The target is Endonuclease V from Burkholderiales.

Target sequence: MILITDVCYSGDSACAAGVIFESWESNVVIERLTAKVDGLTSYIPGKFYLRELPCILELLKHVEYPLECIVVDGYVTLGADERPGLGMRLWQHLDGKVPVIGVAKTKFLGTPEDAEILRGDSSKPLFVTAAGIDLESAKNNIIKMSGKFRIPDLIKAADRLSRDPADL

Starting minibinder: DEEELIEILVELIETVLELYSKGEPSGGFSRSEVIQILFQALEAIVSKDYEEAYDILMELIMLYDRFRDDDDEQ

In silico complex, binder last:
Amino acid sequence: MILITDVCYSGDSACAAGVIFESWESNVVIERLTAKVDGLTSYIPGKFYLRELPCILELLKHVEYPLECIVVDGYVTLGADERPGLGMRLWQHLDGKVPVIGVAKTKFLGTPEDAEILRGDSSKPLFVTAAGIDLESAKNNIIKMSGKFRIPDLIKAADRLSRDPADL
Amino acid sequence: DEEELIEILVELIETVLELYSKGEPSGGFSRSEVIQILFQALEAIVSKDYEEAYDILMELIMLYDRFRDDDDEQ
Repeated sequence: MILITDVCYSGDSACAAGVIFESWESNVVIERLTAKVDGLTSYIPGKFYLRELPCILELLKHVEYPLECIVVDGYVTLGADERPGLGMRLWQHLDGKVPVIGVAKTKFLGTPEDAEILRGDSSKPLFVTAAGIDLESAKNNIIKMSGKFRIPDLIKAADRLSRDPADL
Repeated sequence: DEEELIEILVELIETVLELYSKGEPSGGFSRSEVIQILFQALEAIVSKDYEEAYDILMELIMLYDRFRDDDDEQ
């Protein structure tokens, strides 16, 4: 099973959303999960992962499937010198047992060109980073996801779920 | 070089100001919060902690994209 995560914030609270599906090419959602997290610590500039990682970990408590991969919104590694991003911190927290792919919409300075992918007719790339899986496999997995546009359909579904969990 | 880094950081500050001047996205930072975070980035620049300043500013830009709805993209 593959899990896509996204988190939506409101004040000191967040809604973490998960979309579970079986294969990268599939547009069929097996399960939709949400977890509300209250009492988040104050934002520390440059360290947003301190707010987001607990939200993803709370969501993971509700996952009863073996996961072959987790997709996060953002970077696993930052720049060419591989500084740890949210995805690396998640991967390390899971003892490297579950591959993590990061899909980012905005280029971080120094991100190598081999992180870039194009989807649909868009000339604006997505930026793929990974831990526990080779980069070219991670890129190919994101490229082949269902959807006609720059953002894969199920990544959009996770975003919508995090914003409107009552639509579940 | 240092002057090139400072020029990049100034451009990032201008980008943050432009993005967050468009309004306060749902779940995002207020203008007061953005200003306070920008002061922390400026303090880092004055202290020559240019990587820290870059990380703060770039995080604000990436979070702006996170706060706006993905459905606005095609």

All structures and outcomes here are computed rather than measured, and real binding may differ.

## Trial 1: Met58, Met62 and Gln74

Changing the binder's Met58 to Val, Met62 to Phe and Gln74 to His was predicted to weaken binding sharply. Both methionines, on the third helix, had rested against the target's Phe108, with Met62 also reaching Tyr75 and Thr106. Gln74, in the tail, had only grazed the target. Branched or rigid side chains may fit this patch less easily than flexible methionine, but the variant had no reliable placement to inspect. The starting sequence remained the working design.

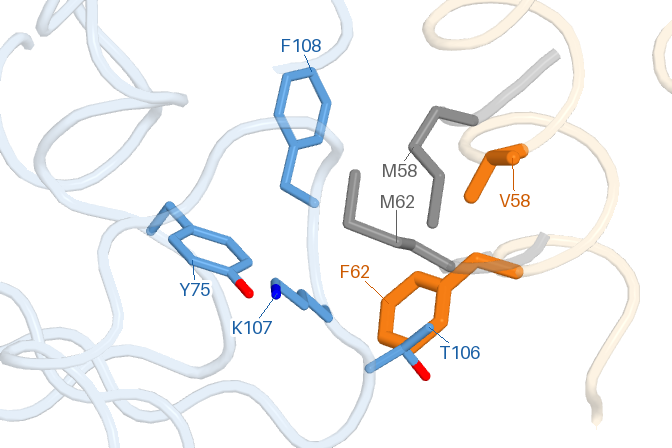
Met62 to Phe and Met58 to Val near Tyr75, Thr106 and Phe108, with old side chains gray, new ones orange and target residues blue. In every panel, a dashed line is a polar contact in that particular model; the text counts only contacts that most of the models share.

## Trial 2: Met58 and Glu59

With Met58 to Lys and Glu59 to Leu, the binder came out far behind in the prediction, and both were dropped. Glu59 had hydrogen-bonded to the target's Tyr43 and to the backbone of Gly46, Lys47 and Phe48. Leucine's side chain cannot make those bonds, and lysine brought a charge to a nonpolar contact with Phe108. Either could explain why no dependable binding arrangement emerged.

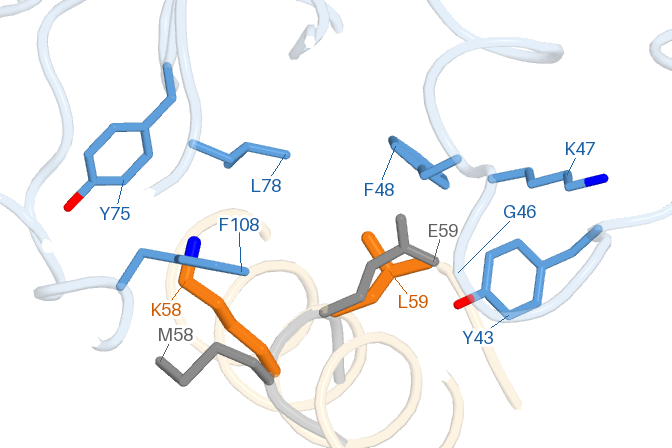
Glu59 to Leu and Met58 to Lys, laid onto the earlier pose near the target's Tyr43, Phe48 and Phe108.

## Trial 3: Gly28 and Asp55

Substituting Gly28 to Ile and Asp55 to Phe was predicted to strengthen binding. In a binder loop, isoleucine reached the target's Tyr9 where glycine had made no lasting contact. On the third helix, Phe55 traded aspartate's salt bridge with the target's Arg83 for packing against Gly46, Leu78, Arg83 and Phe108. Added nonpolar contact at either site may have helped, and both substitutions entered the working design.

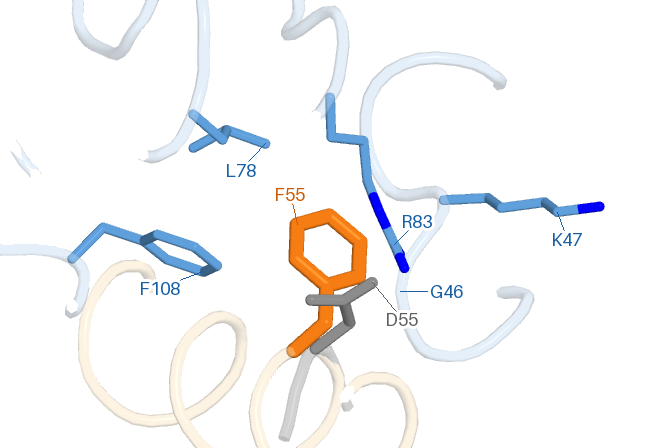
Asp55 to Phe among the target's Gly46, Leu78, Arg83 and Phe108.

## Trial 4: Arg66 and Phe67

The pair Arg66 to Met and Phe67 to Trp underperformed in silico and was discarded. Arg66, late in the third helix, had formed salt bridges with the target's Asp6, Glu52 and Asp73, which neutral methionine cannot do. Trp67 also lost phenylalanine's packing on the target's Tyr9 and Phe48. Leaving the acidic cluster without a partner was plausibly costly, though the two losses cannot be separated.

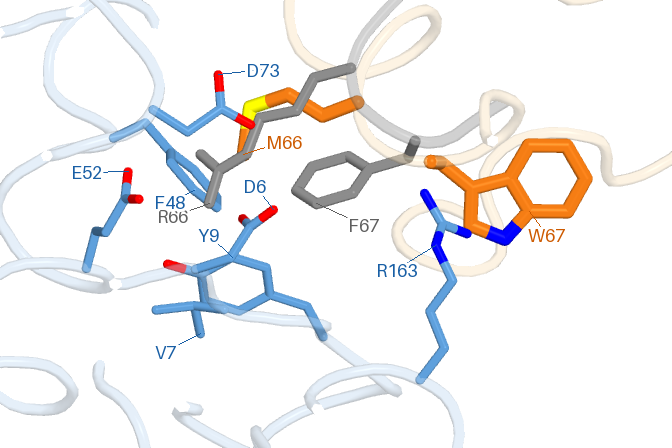
Arg66 to Met and Phe67 to Trp near the target's Asp6, Tyr9, Phe48, Glu52 and Asp73.

## Trial 5: Phe55 and Met58

Phe55 to Val with Met58 to Leu left predicted binding about the same. The smaller valine still touched the target's Gly46 and Arg83 but fell short of Leu78 and Phe108, while Leu58 kept Phe108 and added Leu109. The gain and loss may have balanced, or neither mattered much. The working design was unchanged.

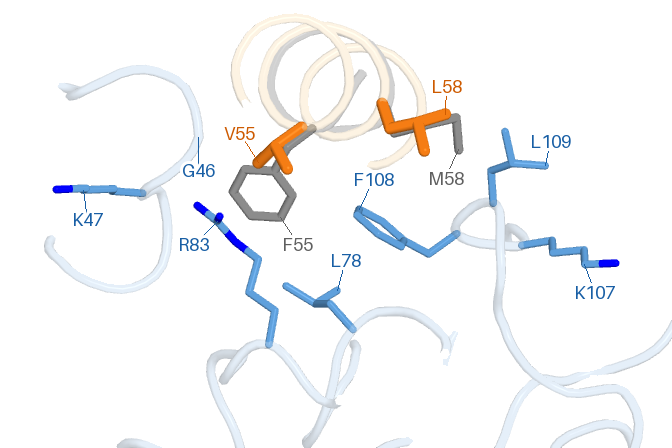
Phe55 to Val and Met58 to Leu near the target's Gly46, Arg83, Phe108 and Leu109.

## Trial 6: Gln36 and Gln40

On the second helix, Gln36 to His and Gln40 to Val were predicted to stabilize the complex, and both were kept. Neither residue at position 36 held a consistent contact in this comparison, and Val40 lay against the target's Pro45 as glutamine had. A nonpolar side chain may suit the proline ring better, but the contacts do not explain the gain.

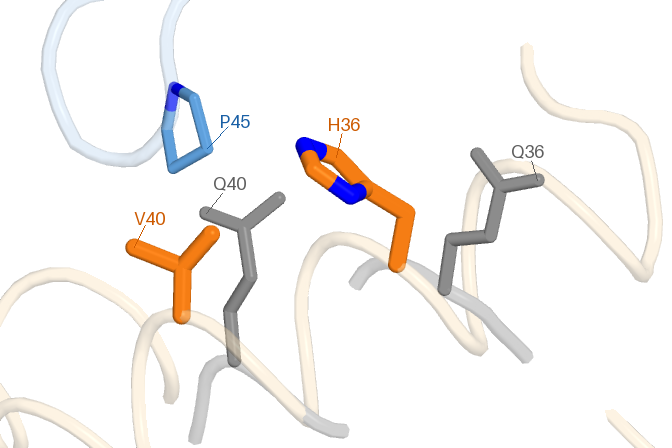
Gln40 to Val and Gln36 to His beside the target's Pro45.

## Trial 7: Ile37 and Leu63

A variant carrying Ile37 to Phe and Leu63 to Ala was predicted to bind much more weakly and was set aside. Phe37 met the target's Tyr43 and Pro45 just as isoleucine had, but Ala63 could not reach Leu63's partner, Phe48. The binder's Glu59 also stopped packing against Tyr43. A gap beside Phe48, crowding by the new ring, or both may have been responsible.

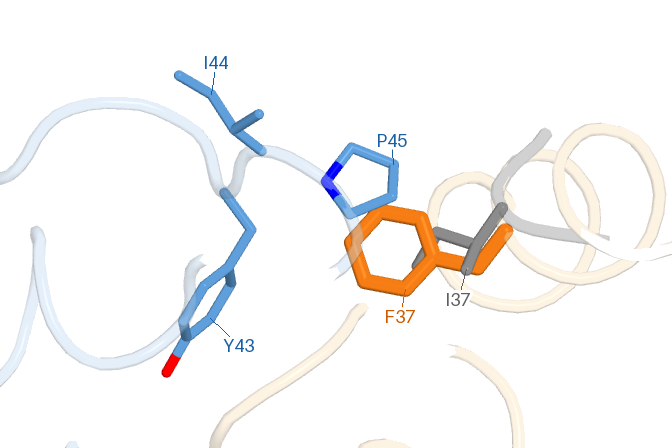
Ile37 to Phe beside the target's Tyr43, Ile44 and Pro45.

## Trial 8: Glu59 and Asp65

Glu59 to Met together with Asp65 to Asn was predicted to destabilize the complex severely, so neither was retained. No trustworthy bound structure was obtained. Asp65 had hydrogen-bonded to the target's Thr106, as asparagine could in principle. Methionine cannot replace glutamate's bonds to the target loop around Gly46, making it the likelier cause.

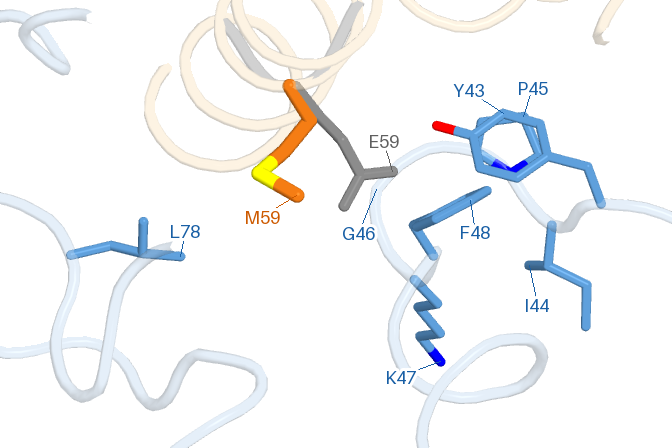
Glu59 to Met, laid onto the earlier pose beside the target loop from Tyr43 to Phe48.

## Trial 9: Asp65 and Asp72

Asp65 to Asn, now paired with Asp72 to Ser, came out level in the prediction and was not adopted. Asn65 preserved the hydrogen bond to the target's Thr106, and Ser72 gave up only marginal contact with Lys124 and Arg150. This tolerance of asparagine pointed further toward the loss of Glu59 as the problem in trial 8.

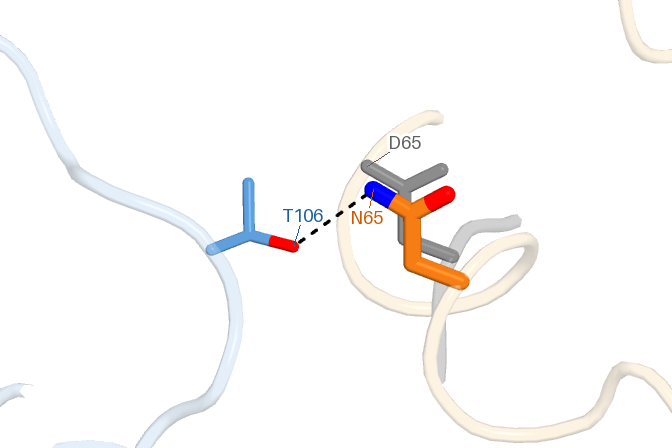
Asp65 to Asn beside the target's Thr106.

## Trial 10: Asp71 and Asp72

In the binder's tail, Asp71 to Thr and Asp72 to Tyr made no appreciable difference to predicted binding. The aspartates had made little or no contact, and neither replacement found a stable partner on the target, which probably explains the indifference. The working design kept both aspartates.

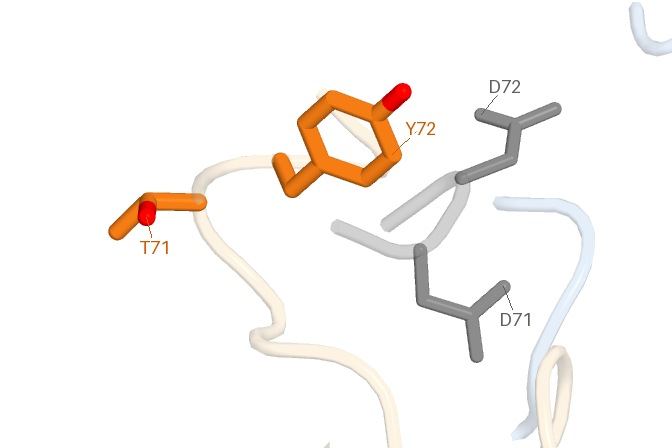
Asp72 to Tyr and Asp71 to Thr, with the old binder laid onto the new pose and no target residue close enough to draw.

## Trial 11: Ile37 and Asp65

With Ile37 to Thr and Asp65 to His, the binder was predicted to bind more tightly, and this became the working design. Thr37 stayed against the target's Tyr43 and Pro45, while His65 lost the hydrogen bond to Thr106. The new contacts appeared elsewhere: the binder's Phe29 reached the target's Phe48, and Arg51 of the target gained a salt bridge from Glu33 and a hydrogen bond from the Ile28 backbone. The smaller threonine may have let this region settle closer, although it was not tested alone.

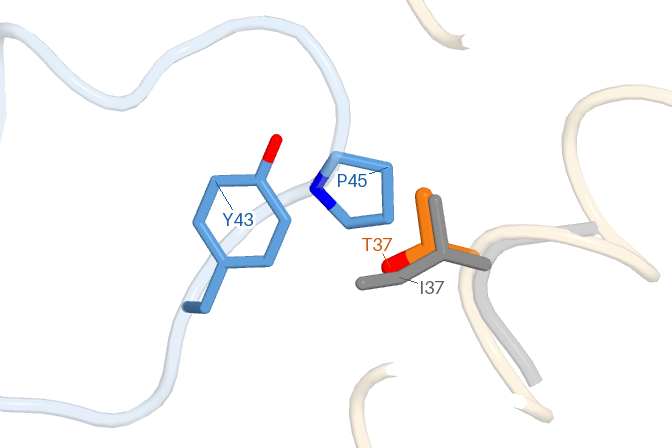
Ile37 to Thr beside the target's Tyr43 and Pro45.

## Trial 12: Glu59 and Leu63

The conservative substitutions Glu59 to Asp and Leu63 to Ile came out behind in the prediction and were not kept. Ile63 still touched the target's Phe48. Asp59, one carbon shorter than glutamate, held most of the hydrogen bonds but lost the one to the Gly46 backbone, along with packing on Tyr43 and Phe48. The binder's Ile28 and Arg66 also shed contacts. Reach seemed to matter at position 59, as well as charge.

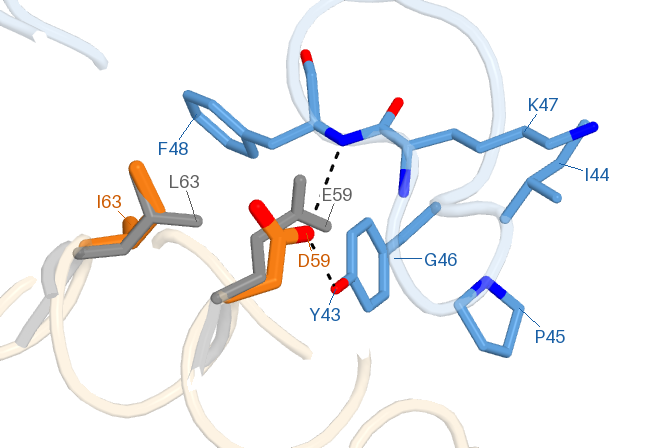
Glu59 to Asp and Leu63 to Ile near the target's Tyr43, Gly46, Lys47 and Phe48.

## Trial 13: Asp70 and Gln74

Asp70 to Gln and Gln74 to Lys performed on a par with the working design in silico, so it stayed as it was. Gln70 removed a negative charge near the target's Asp159 and hydrogen-bonded to Arg163, while Lys74 only brushed Phe149, where glutamine had packed. Contacts from the presumably mobile tail appeared to count for little.

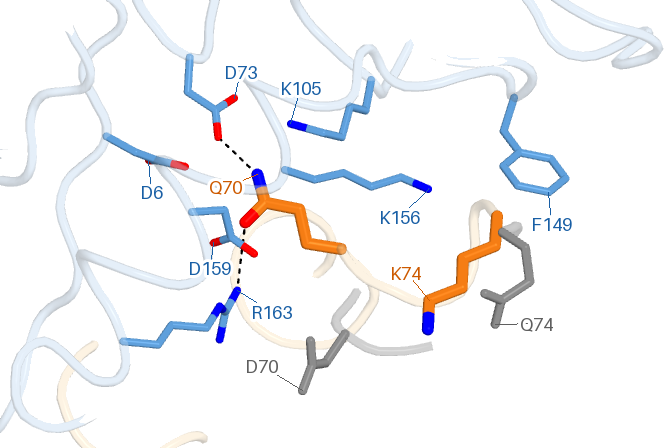
Gln74 to Lys and Asp70 to Gln near the target's Phe149, Asp159 and Arg163.

## Trial 14: Glu33, Val40 and Glu59

Shortening three side chains, Glu33 to Asp, Val40 to Ala and Glu59 to Asp, was predicted to weaken binding. Asp33 lost the salt bridge to the target's Arg51, and Asp59 again missed the Gly46 backbone and packing on Phe48. Ala40 still touched Pro45, but the binder's Phe29, His36 and Thr37 each lost a contact. Insufficient reach was a plausible cause, and none of the three went forward.

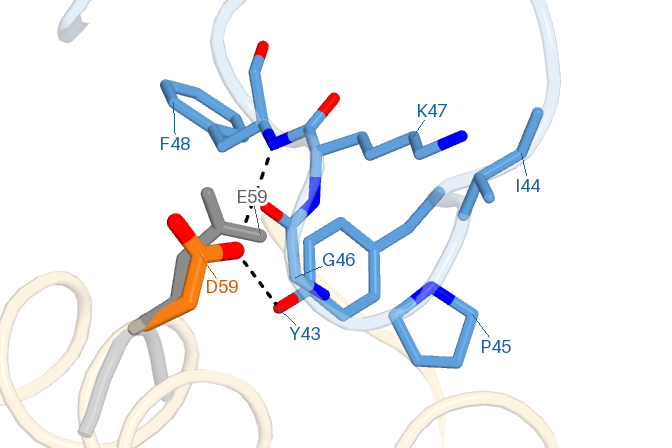
Glu59 to Asp beside the target loop from Tyr43 to Phe48.

## Trial 15: Ser26 and Phe29

Ser26 to Asp and Phe29 to Tyr, both in the binder's loop, underperformed in silico and were left out. Asp26 lost serine's faint contact with the target's Tyr9 and Ser10. Tyr29 kept Tyr43 but no longer packed against Phe48, perhaps because its polar hydroxyl suited that aromatic patch poorly.

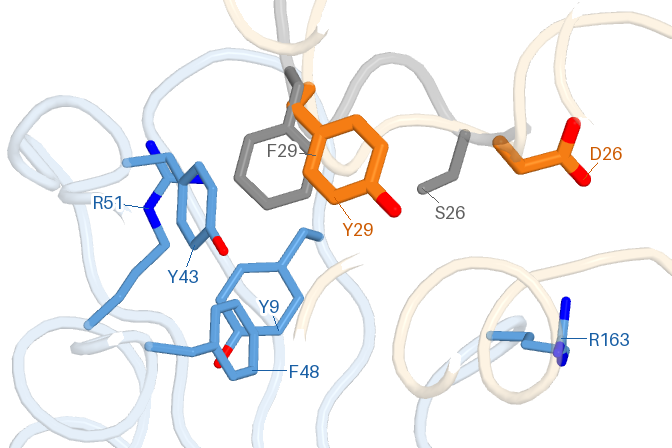
Phe29 to Tyr and Ser26 to Asp near the target's Tyr9, Tyr43 and Phe48.

## Trial 16: Phe55, Met62 and Leu63

Phe55 to Asp, Met62 to Arg and Leu63 to Lys were predicted to destabilize the complex greatly, and were rejected. Asp55 regained its salt bridge with the target's Arg83 but kept only Phe108 as a packing partner. Arg62 lost Thr106 and Phe108 and scarcely reached Tyr75. The binder shifted, and Lys63 paired with the target's Glu52 while Arg66 lost that partner. New salt bridges apparently could not compensate for placing charges against a largely nonpolar surface.

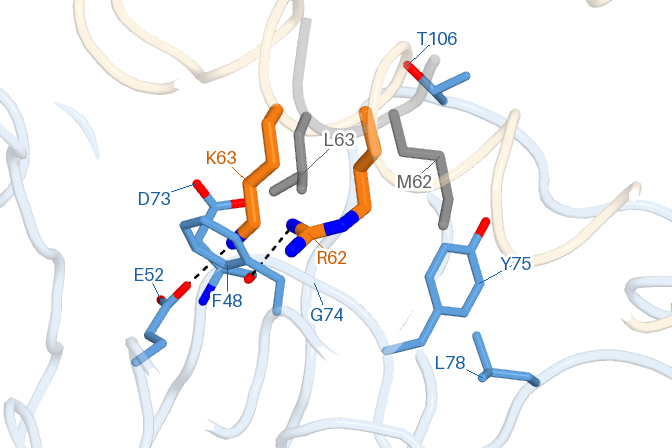
Met62 to Arg and Leu63 to Lys near the target's Phe48, Glu52, Tyr75 and Thr106.

## Trial 17: Tyr54, Phe55 and Glu73

The binder with Tyr54 to Ala, Phe55 to His and Glu73 to Asp outperformed the working design in silico, and all three were kept. Ala54 gave up tyrosine's packing on the target's Phe108 and Leu109 and its hydrogen bond to the Leu109 backbone. The new tail aspartate made only glancing contacts. His55 lost Leu78 but still packed on Gly46, Arg83 and Phe108, adding hydrogen bonds to Arg83 and the Gly46 backbone. A ring that both packs and hydrogen-bonds may suit this mixed site, though its contribution was not isolated.

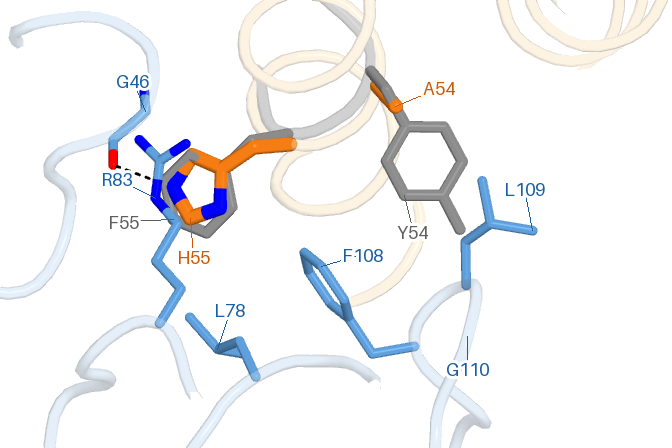
Phe55 to His and Tyr54 to Ala near the target's Gly46, Arg83, Phe108 and Leu109.

## What the target wants

The design from trial 17 was the best overall, with a confidently modelled interface and much tighter predicted binding than the start.

Final sequence: DEEELIEILVELIETVLELYSKGEPSGIFSRSEVIHTLFVALEAIVSKDYEEAAHILMELIMLYHRFRDDDDDQ

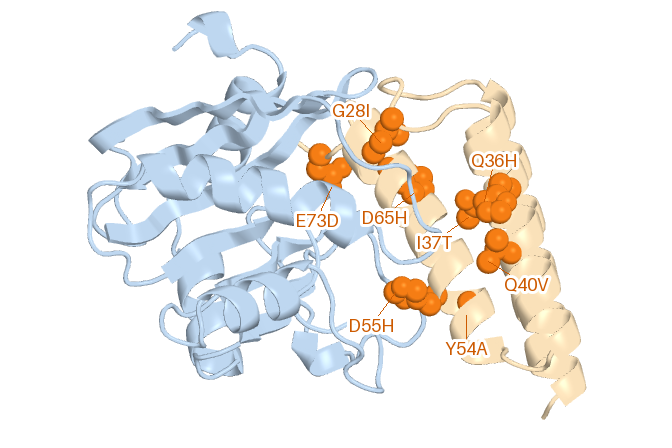
The final complex, with the target pale blue, the binder pale orange and side chains that differ from the start as orange spheres.

The predictions favor glutamate at binder position 59, long enough to hydrogen-bond along the target's Gly46 to Phe48 backbone and to Tyr43. Every variant that replaced it fared worse, especially those with a nonpolar residue there. They also favor Arg66 facing the target's acidic Asp6, Glu52 and Asp73, and Glu33 reaching its Arg51.

Around these polar anchors, the preferred binders had nonpolar side chains at 28, 29, 63 and 67 against the target's Tyr9, Tyr43 and Phe48, and methionines at 58 and 62 against its Phe108 and Tyr75, with leucine apparently tolerated at 58. Compact Thr37 and Val40 suited the target's Pro45, and His55 offered both packing and hydrogen bonds beside its Arg83.

Since substitutions came in groups, these preferences are inferences. They argue against charges at 58, 62 or 63, shorter acids at 33 or 59, and combining a large ring at 37 with alanine at 63. Changes aimed at the tail offered little predicted benefit.